# A nanobody at the surface of a DUF3791 protein

The starting design is a 122-residue nanobody that sits against a mostly helical face of its target, a DUF3791 domain-containing protein from the FCB group of bacteria.

Target: MNEQQQNRVTYIIYCINAFAERYKLSAKQAFAYLQRFKGLVFLDECYEAEHQLSLSDAVDDLSVICKRNGGGLG

Starting binder: QWQLVESGGGLVQAGGSLRLSCTASGFRGRIYPVGWYRQTAGNEREWVAFISVTGKLAYADSVKGRFTISRDNAKNTVYLQMNSLKPEDTAVYYCATLINDDDTPTGMGPYWGQGTPVTVSS

Computed backbone of the complex, before any changes:
Amino acid sequence: MNEQQQNRVTYIIYCINAFAERYKLSAKQAFAYLQRFKGLVFLDECYEAEHQLSLSDAVDDLSVICKRNGGGLG
Amino acid sequence: QWQLVESGGGLVQAGGSLRLSCTASGFRGRIYPVGWYRQTAGNEREWVAFISVTGKLAYADSVKGRFTISRDNAKNTVYLQMNSLKPEDTAVYYCATLINDDDTPTGMGPYWGQGTPVTVSS
């Protein structure tokens, strides 16, 4: 895995952990929620832009995207 | 059918300004994240600016302070105001949006417009 791919994976992990902290979930629970409600697809597709924002801003965006896709949090 | 239409490109002298528009047709009612990209011949598309679903803004370093992205939700339109243009800003500019419904993927990807060419002369 090259450095670019490592940075992307690292960013996604930071977002999962920040989301878990926001909603008092385990990392496993946050990952499953973000996977189910299209949060991870959103982060991957928008990585170049989203990683320019704070983690708090990224979690705000994830909350909206996931809720629009059937999620109950946010 | 979902379509993206970029407009507003043209020929402008260095130091000038243009405002590009990205209008999505065939969908309603949602605020979507939108990115602007640009491409010169023989190169890959380069990310330029982004407005997130919650209105957060991000810019490539090469355009910070000169370009401003904004959204008019009533018109389903995102604008890129380009000021202090330089010859190196010459490119075809594209917008991409995330359209999220049952029949549409959630990425920034497949909904590219045809592009609007911008030429900045010295």

CDR2 makes most of the contact. The binder's S52 and T54 hydrogen-bond to target D61, its K56 forms salt bridges with target D57 and D60, and its V53 rests on target D61, V64 and I65. Binder F50, A58 and framework W47 cover target A49 and Q52. Numbering runs sequentially along each chain.

All structures here are computed, and every effect on binding is judged from those models rather than measured. Each mutant is built on, and compared with, the incumbent, the best binder so far.

## CDR2 and CDR3 against the helices

V53W/N100Y/M108L yields a far looser predicted binder. Originally, V53 lies against the target's D61, V64 and I65, while the binder's N100 and M108 only graze the surface. The mutant has no reliable pose. Tryptophan may be too bulky for valine's place, but any of the three mutations could be responsible.

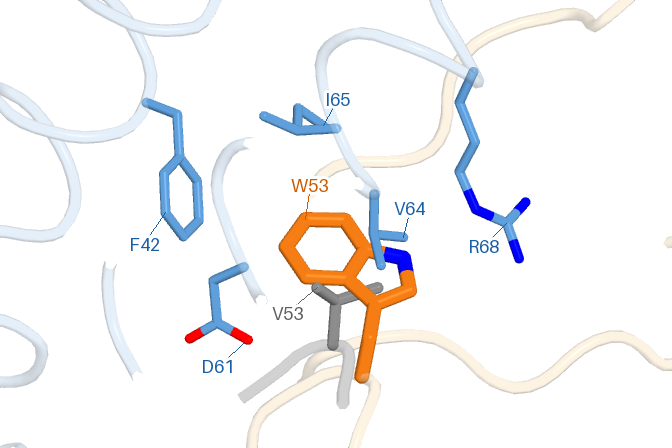
V53W beside target F42, D61, V64, I65 and R68, with the old side chain gray, the new one orange and target residues blue. Here and below, any dashes link polar atoms that lie close in one sampled model; a bond that most other predictions lack is treated as absent in the text.

The F50V mutant's modelled affinity is about the same as the incumbent's. The smaller side chain still meets target A49, and the binder shifts, gaining contacts with target F42 and E45 while its W47 leaves target A49 and its K56 leaves target L53. Gains and losses may cancel.

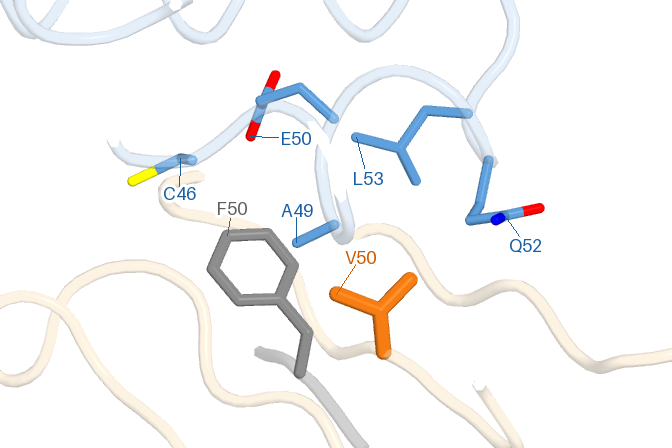
F50V with target C46, A49, E50, Q52 and L53.

The predicted binding verdict on M108H is steady. Methionine and histidine alike only brush target E45, so this CDR3 side chain seems to matter little in this pose. Binder A58 loses its contact with target Q52 at no evident cost.

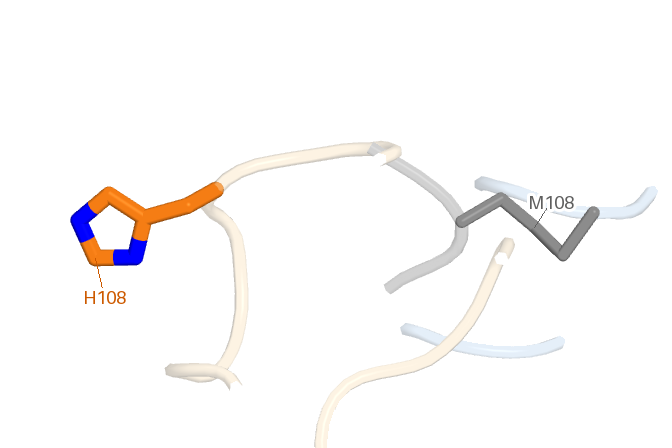
M108H, with the old binder laid onto the new pose.

T54S is predicted to hinder binding. Serine keeps both the backbone and side-chain hydrogen bonds to target D61 but gives up threonine's packing against target D60 and V64. The two residues differ by one methyl group, which suggests that this small nonpolar contact is worth having.

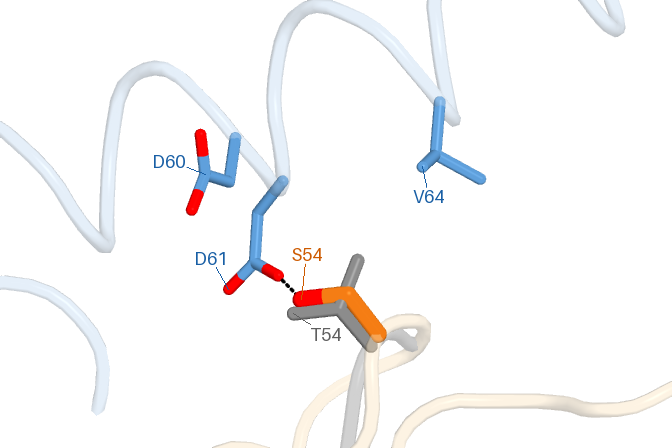
T54S with target D60, D61 and V64.

T106I yields a binder computed to be on a par with the incumbent. Threonine has no consistent partner, whereas isoleucine reaches target K38 and V41. An added hydrophobic contact does not necessarily make a better design.

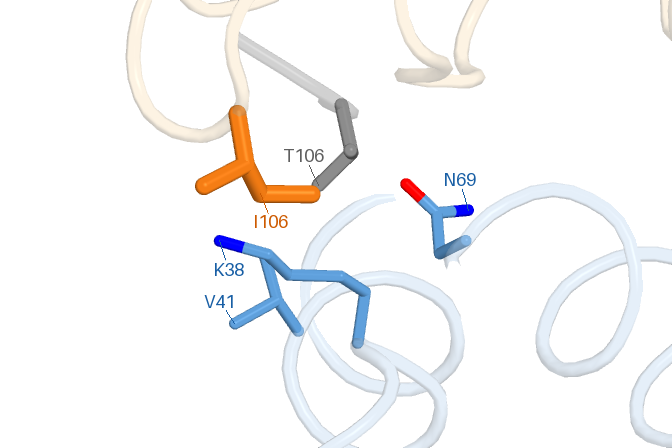
T106I with target K38, V41 and N69.

The expected affinity of I31D/L98R/N100L is also about unchanged. Binder position 31 keeps its backbone hydrogen bond to target R68. Two largely idle CDR3 positions engage: R98 forms a salt bridge with target E45, and L100 meets target F42 and hydrogen-bonds through its backbone to target N69. The cost of stripping water from charged groups may offset these gains.

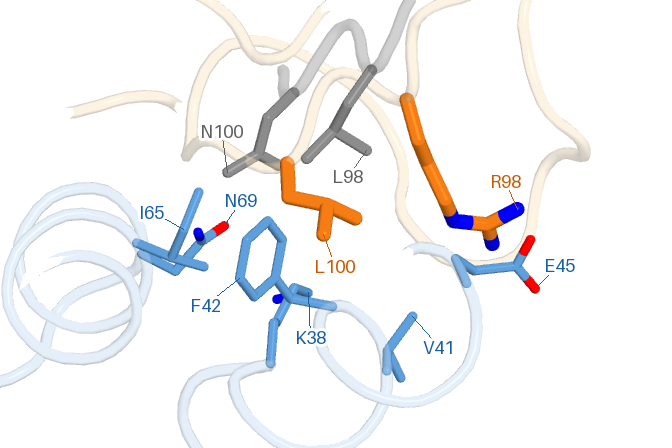
N100L and L98R with target K38, V41, F42, E45, I65 and N69.

## Along the CDR2 strands

For L57I, the predicted verdict is improved binding, and this mutant becomes the incumbent. Both side chains scarcely reach target L53, so direct contacts do not explain the result. Isoleucine branches close to the backbone and favors extended strands, so it might steady CDR2.

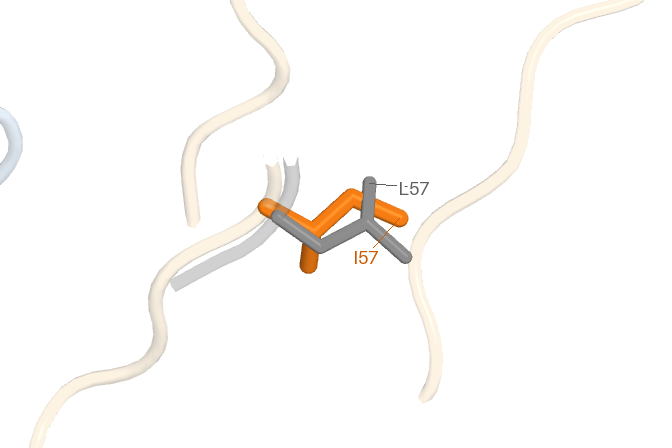
L57I in the binder's CDR2.

F50I/G109S greatly hinders modelled binding. In the new incumbent, F50 lies against target C46 and A49; isoleucine reaches only A49. Binder position 109 loses its faint contact with target E45, the pose shifts, and binder W47 and A58 come away from target A49. The damage cannot be assigned to either mutation alone.

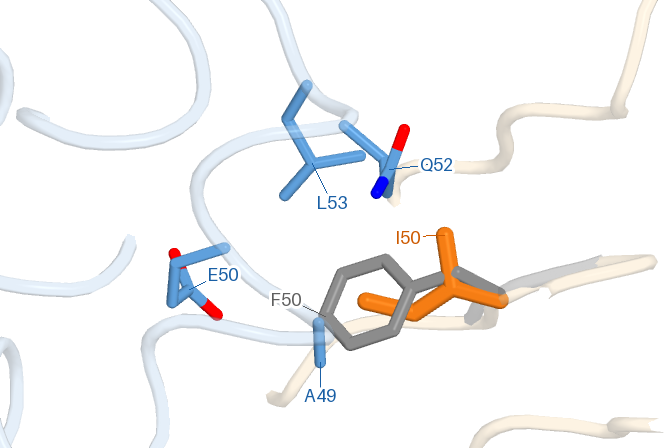
F50I with target A49, E50, Q52 and L53, the old binder laid onto the new pose.

V53I yields a looser predicted binder. Valine sits on target V64 and I65, whereas isoleucine keeps V64 and trades I65 for target D61 and R68. Elsewhere, binder F50 swaps target C46 for E50, and binder Y59 loses its backbone hydrogen bond to target Q52. The extra bulk may unsettle the rest of CDR2.

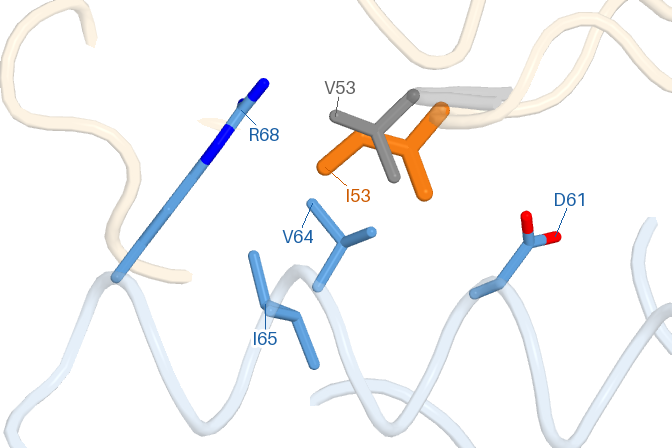
V53I with target D61, V64, I65 and R68.

The computed affinity of K56V/A58M/Y59H is far lower than the incumbent's, and no dependable pose emerges. Valine cannot replace lysine's salt bridges to target D57 and D60. Methionine needs more room than alanine beside target A49 and Q52, where the binder's Y59 also makes its backbone bond. Lost charge pairing and crowding are both plausible causes.

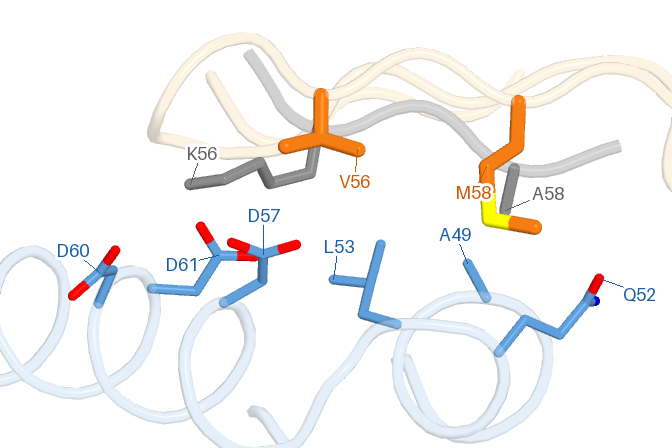
K56V and A58M with target A49, Q52, L53, D57, D60 and D61.

## Aromatic side chains at the center and rim

The modelled verdict on D102P/M108F is worsened binding. Binder position 102 has no stable target contact either way. Phenylalanine keeps methionine's contacts with target K38 and V41 and adds F42 and I65, but binder W47 leaves target E48 and the Y59 bond to target Q52 disappears. Better coverage on one side may come at the other's expense, or proline may strain CDR3.

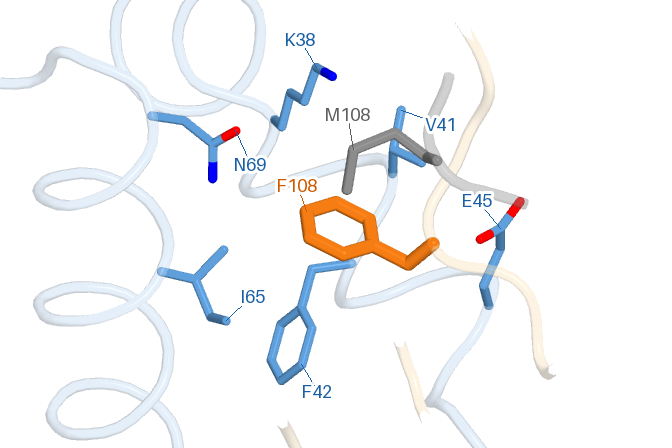
M108F with target K38, V41, F42, E45, I65 and N69.

Y32F is expected to hinder binding. This CDR1 ring only skims target R68, with or without its hydroxyl group, so the contacts leave the decline unexplained.

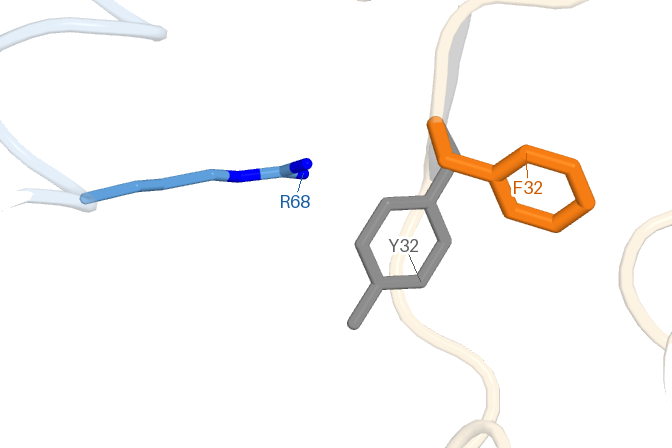
Y32F with target R68.

F50H yields a binder predicted to hold the target more loosely. Histidine stays on target A49 and gains a hydrogen bond to target E50, but loses phenylalanine's contact with target C46. Binder A58 and Y59 lose contacts too. A polar bond seems a poor exchange for nonpolar packing here.

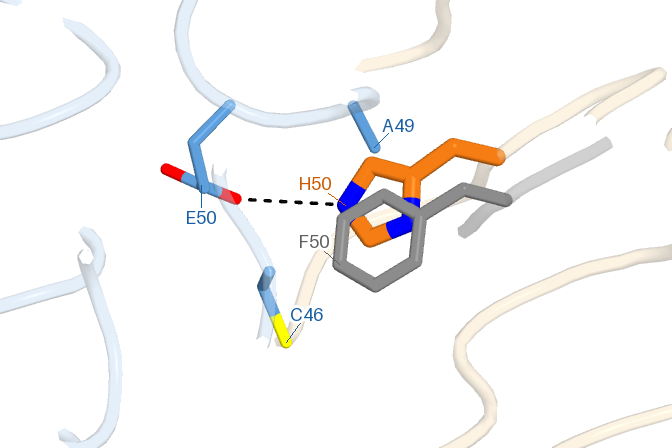
F50H with target C46, A49 and E50.

The Y59S/N100H mutant's modelled affinity is lower than the incumbent's. Where asparagine hardly meets the target, histidine leans on target K38, hydrogen-bonds to target E45 and makes a backbone bond to target N69. Serine, however, loses the backbone bond to target Q52. Tyrosine may help position that backbone, though neither mutation is tested alone.

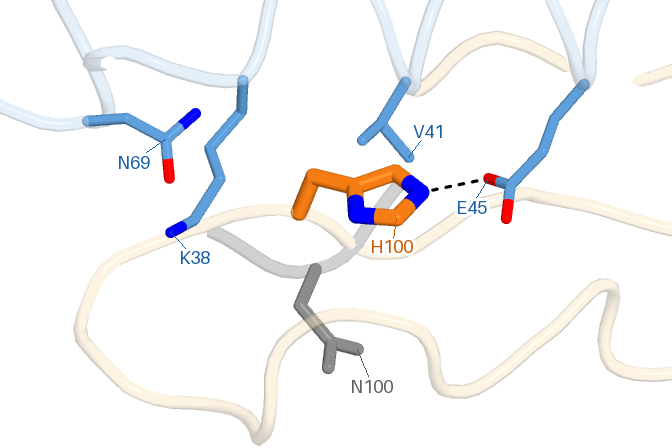
N100H with target K38, V41, E45 and N69.

## Around the target's C46, F42 and R68

For V53I/L98W, the computed verdict is improved binding, and both mutations join L57I in the incumbent. Leucine touches target C46; tryptophan covers both C46 and E45 and hydrogen-bonds to the E45 backbone, a natural role for a broad ring bearing an NH group. The pose shifts, and binder I53 adds target D61 and R68 while keeping V64 and I65. Since V53I alone fares worse on the same background, L98W appears to make the difference, by itself or together with isoleucine. The binder's Y59 bond to target Q52 is lost here too, so it is not essential.

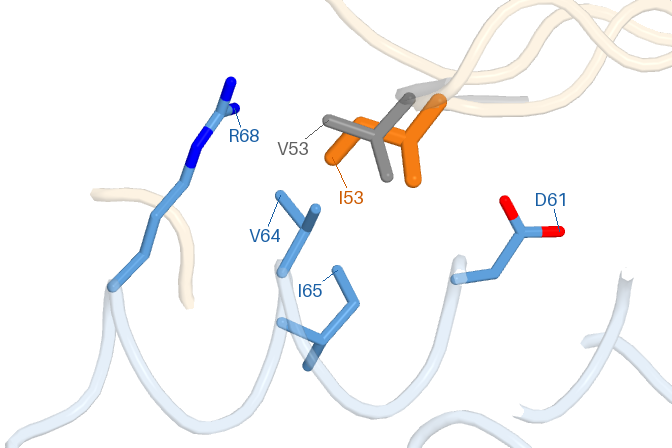
V53I with target D61, V64, I65 and R68.

F50W/A58L/P105S severely hinders predicted binding. Tryptophan and leucine reach new target residues, but serine gives up proline's packing against target K38, V41 and F42. The binder shifts, and target D61 loses its hydrogen bonds from binder S52 and the T54 backbone. The larger side chains may lever CDR2 out of place while CDR3 loses a foothold.

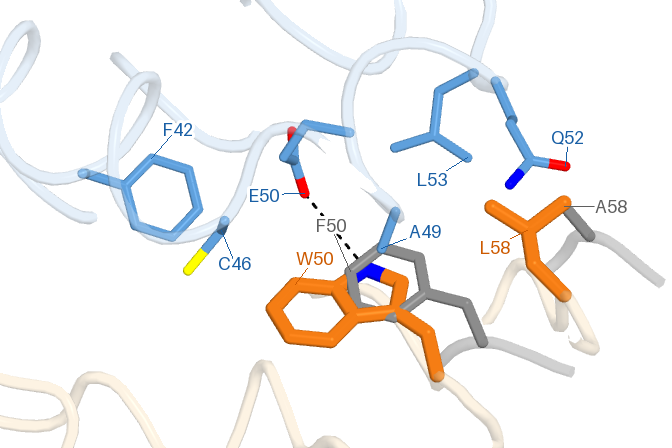
F50W and A58L with target F42, C46, A49, E50, Q52 and L53.

R30D/Y32F/P33G yields a tighter predicted binder and becomes the incumbent. Aspartate replaces a positive charge near target R68, turning a likely repulsion into a salt bridge. Glycine gives up proline's contact with target F42, while binder position 32, previously unengaged, settles onto target F42 and I65. Y32F alone was unfavorable in an earlier incumbent, so its surroundings seem to matter. Glycine may free the loop to place the ring, but no mutant separates the three contributions.

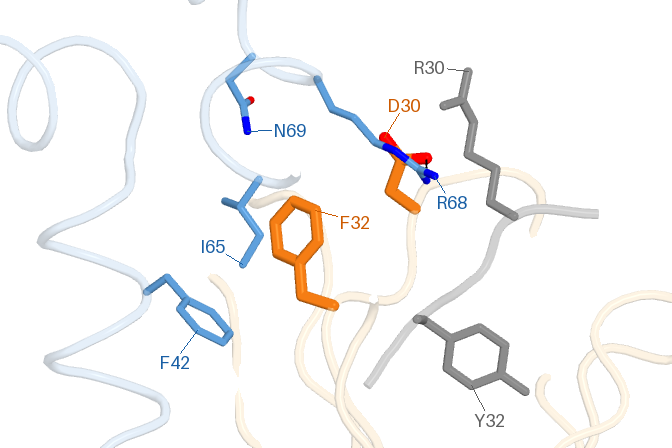
Y32F and R30D with target F42, I65, R68 and N69.

## The interface as a whole

The best design overall carries R30D/Y32F/P33G/V53I/L57I/L98W and is predicted to bind far better than the start.

Final binder: QWQLVESGGGLVQAGGSLRLSCTASGFRGDIFGVGWYRQTAGNEREWVAFISITGKIAYADSVKGRFTISRDNAKNTVYLQMNSLKPEDTAVYYCATWINDDDTPTGMGPYWGQGTPVTVSS

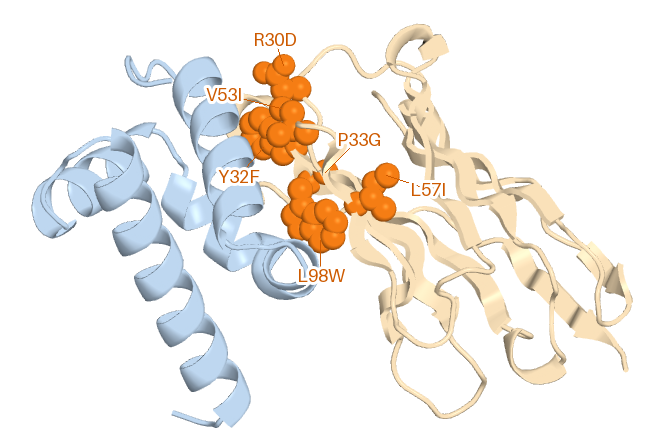
The final complex, with the target pale blue, the binder pale orange and side chains that differ from the start as orange spheres.

The predictions favor a binder anchored by CDR2 on the target's acidic D57, D60 and D61. That means a hydroxyl at binder position 52, threonine with its methyl group at 54 and a positive charge at 56, backed by isoleucine at 57. Around target C46 and A49, they favor phenylalanine at binder position 50 and tryptophan at 98. Isoleucine at binder position 53 is favored only alongside that tryptophan.

In CDR1, the preferred combination is an acid at 30 facing target R68, phenylalanine at 32 over target F42 and I65, and glycine at 33. CDR3 completes the modelled interface, with binder D101 and D102 pairing with target K38 and binder M108 lying across target K38, V41 and F42.

The predictions argue against trimming binder T54, putting histidine at binder position 50, and combinations that remove K56 or crowd CDR2 with much larger side chains. Extra CDR3 contacts alone are no guarantee of improvement, so each is best judged by what happens to the rest of the interface.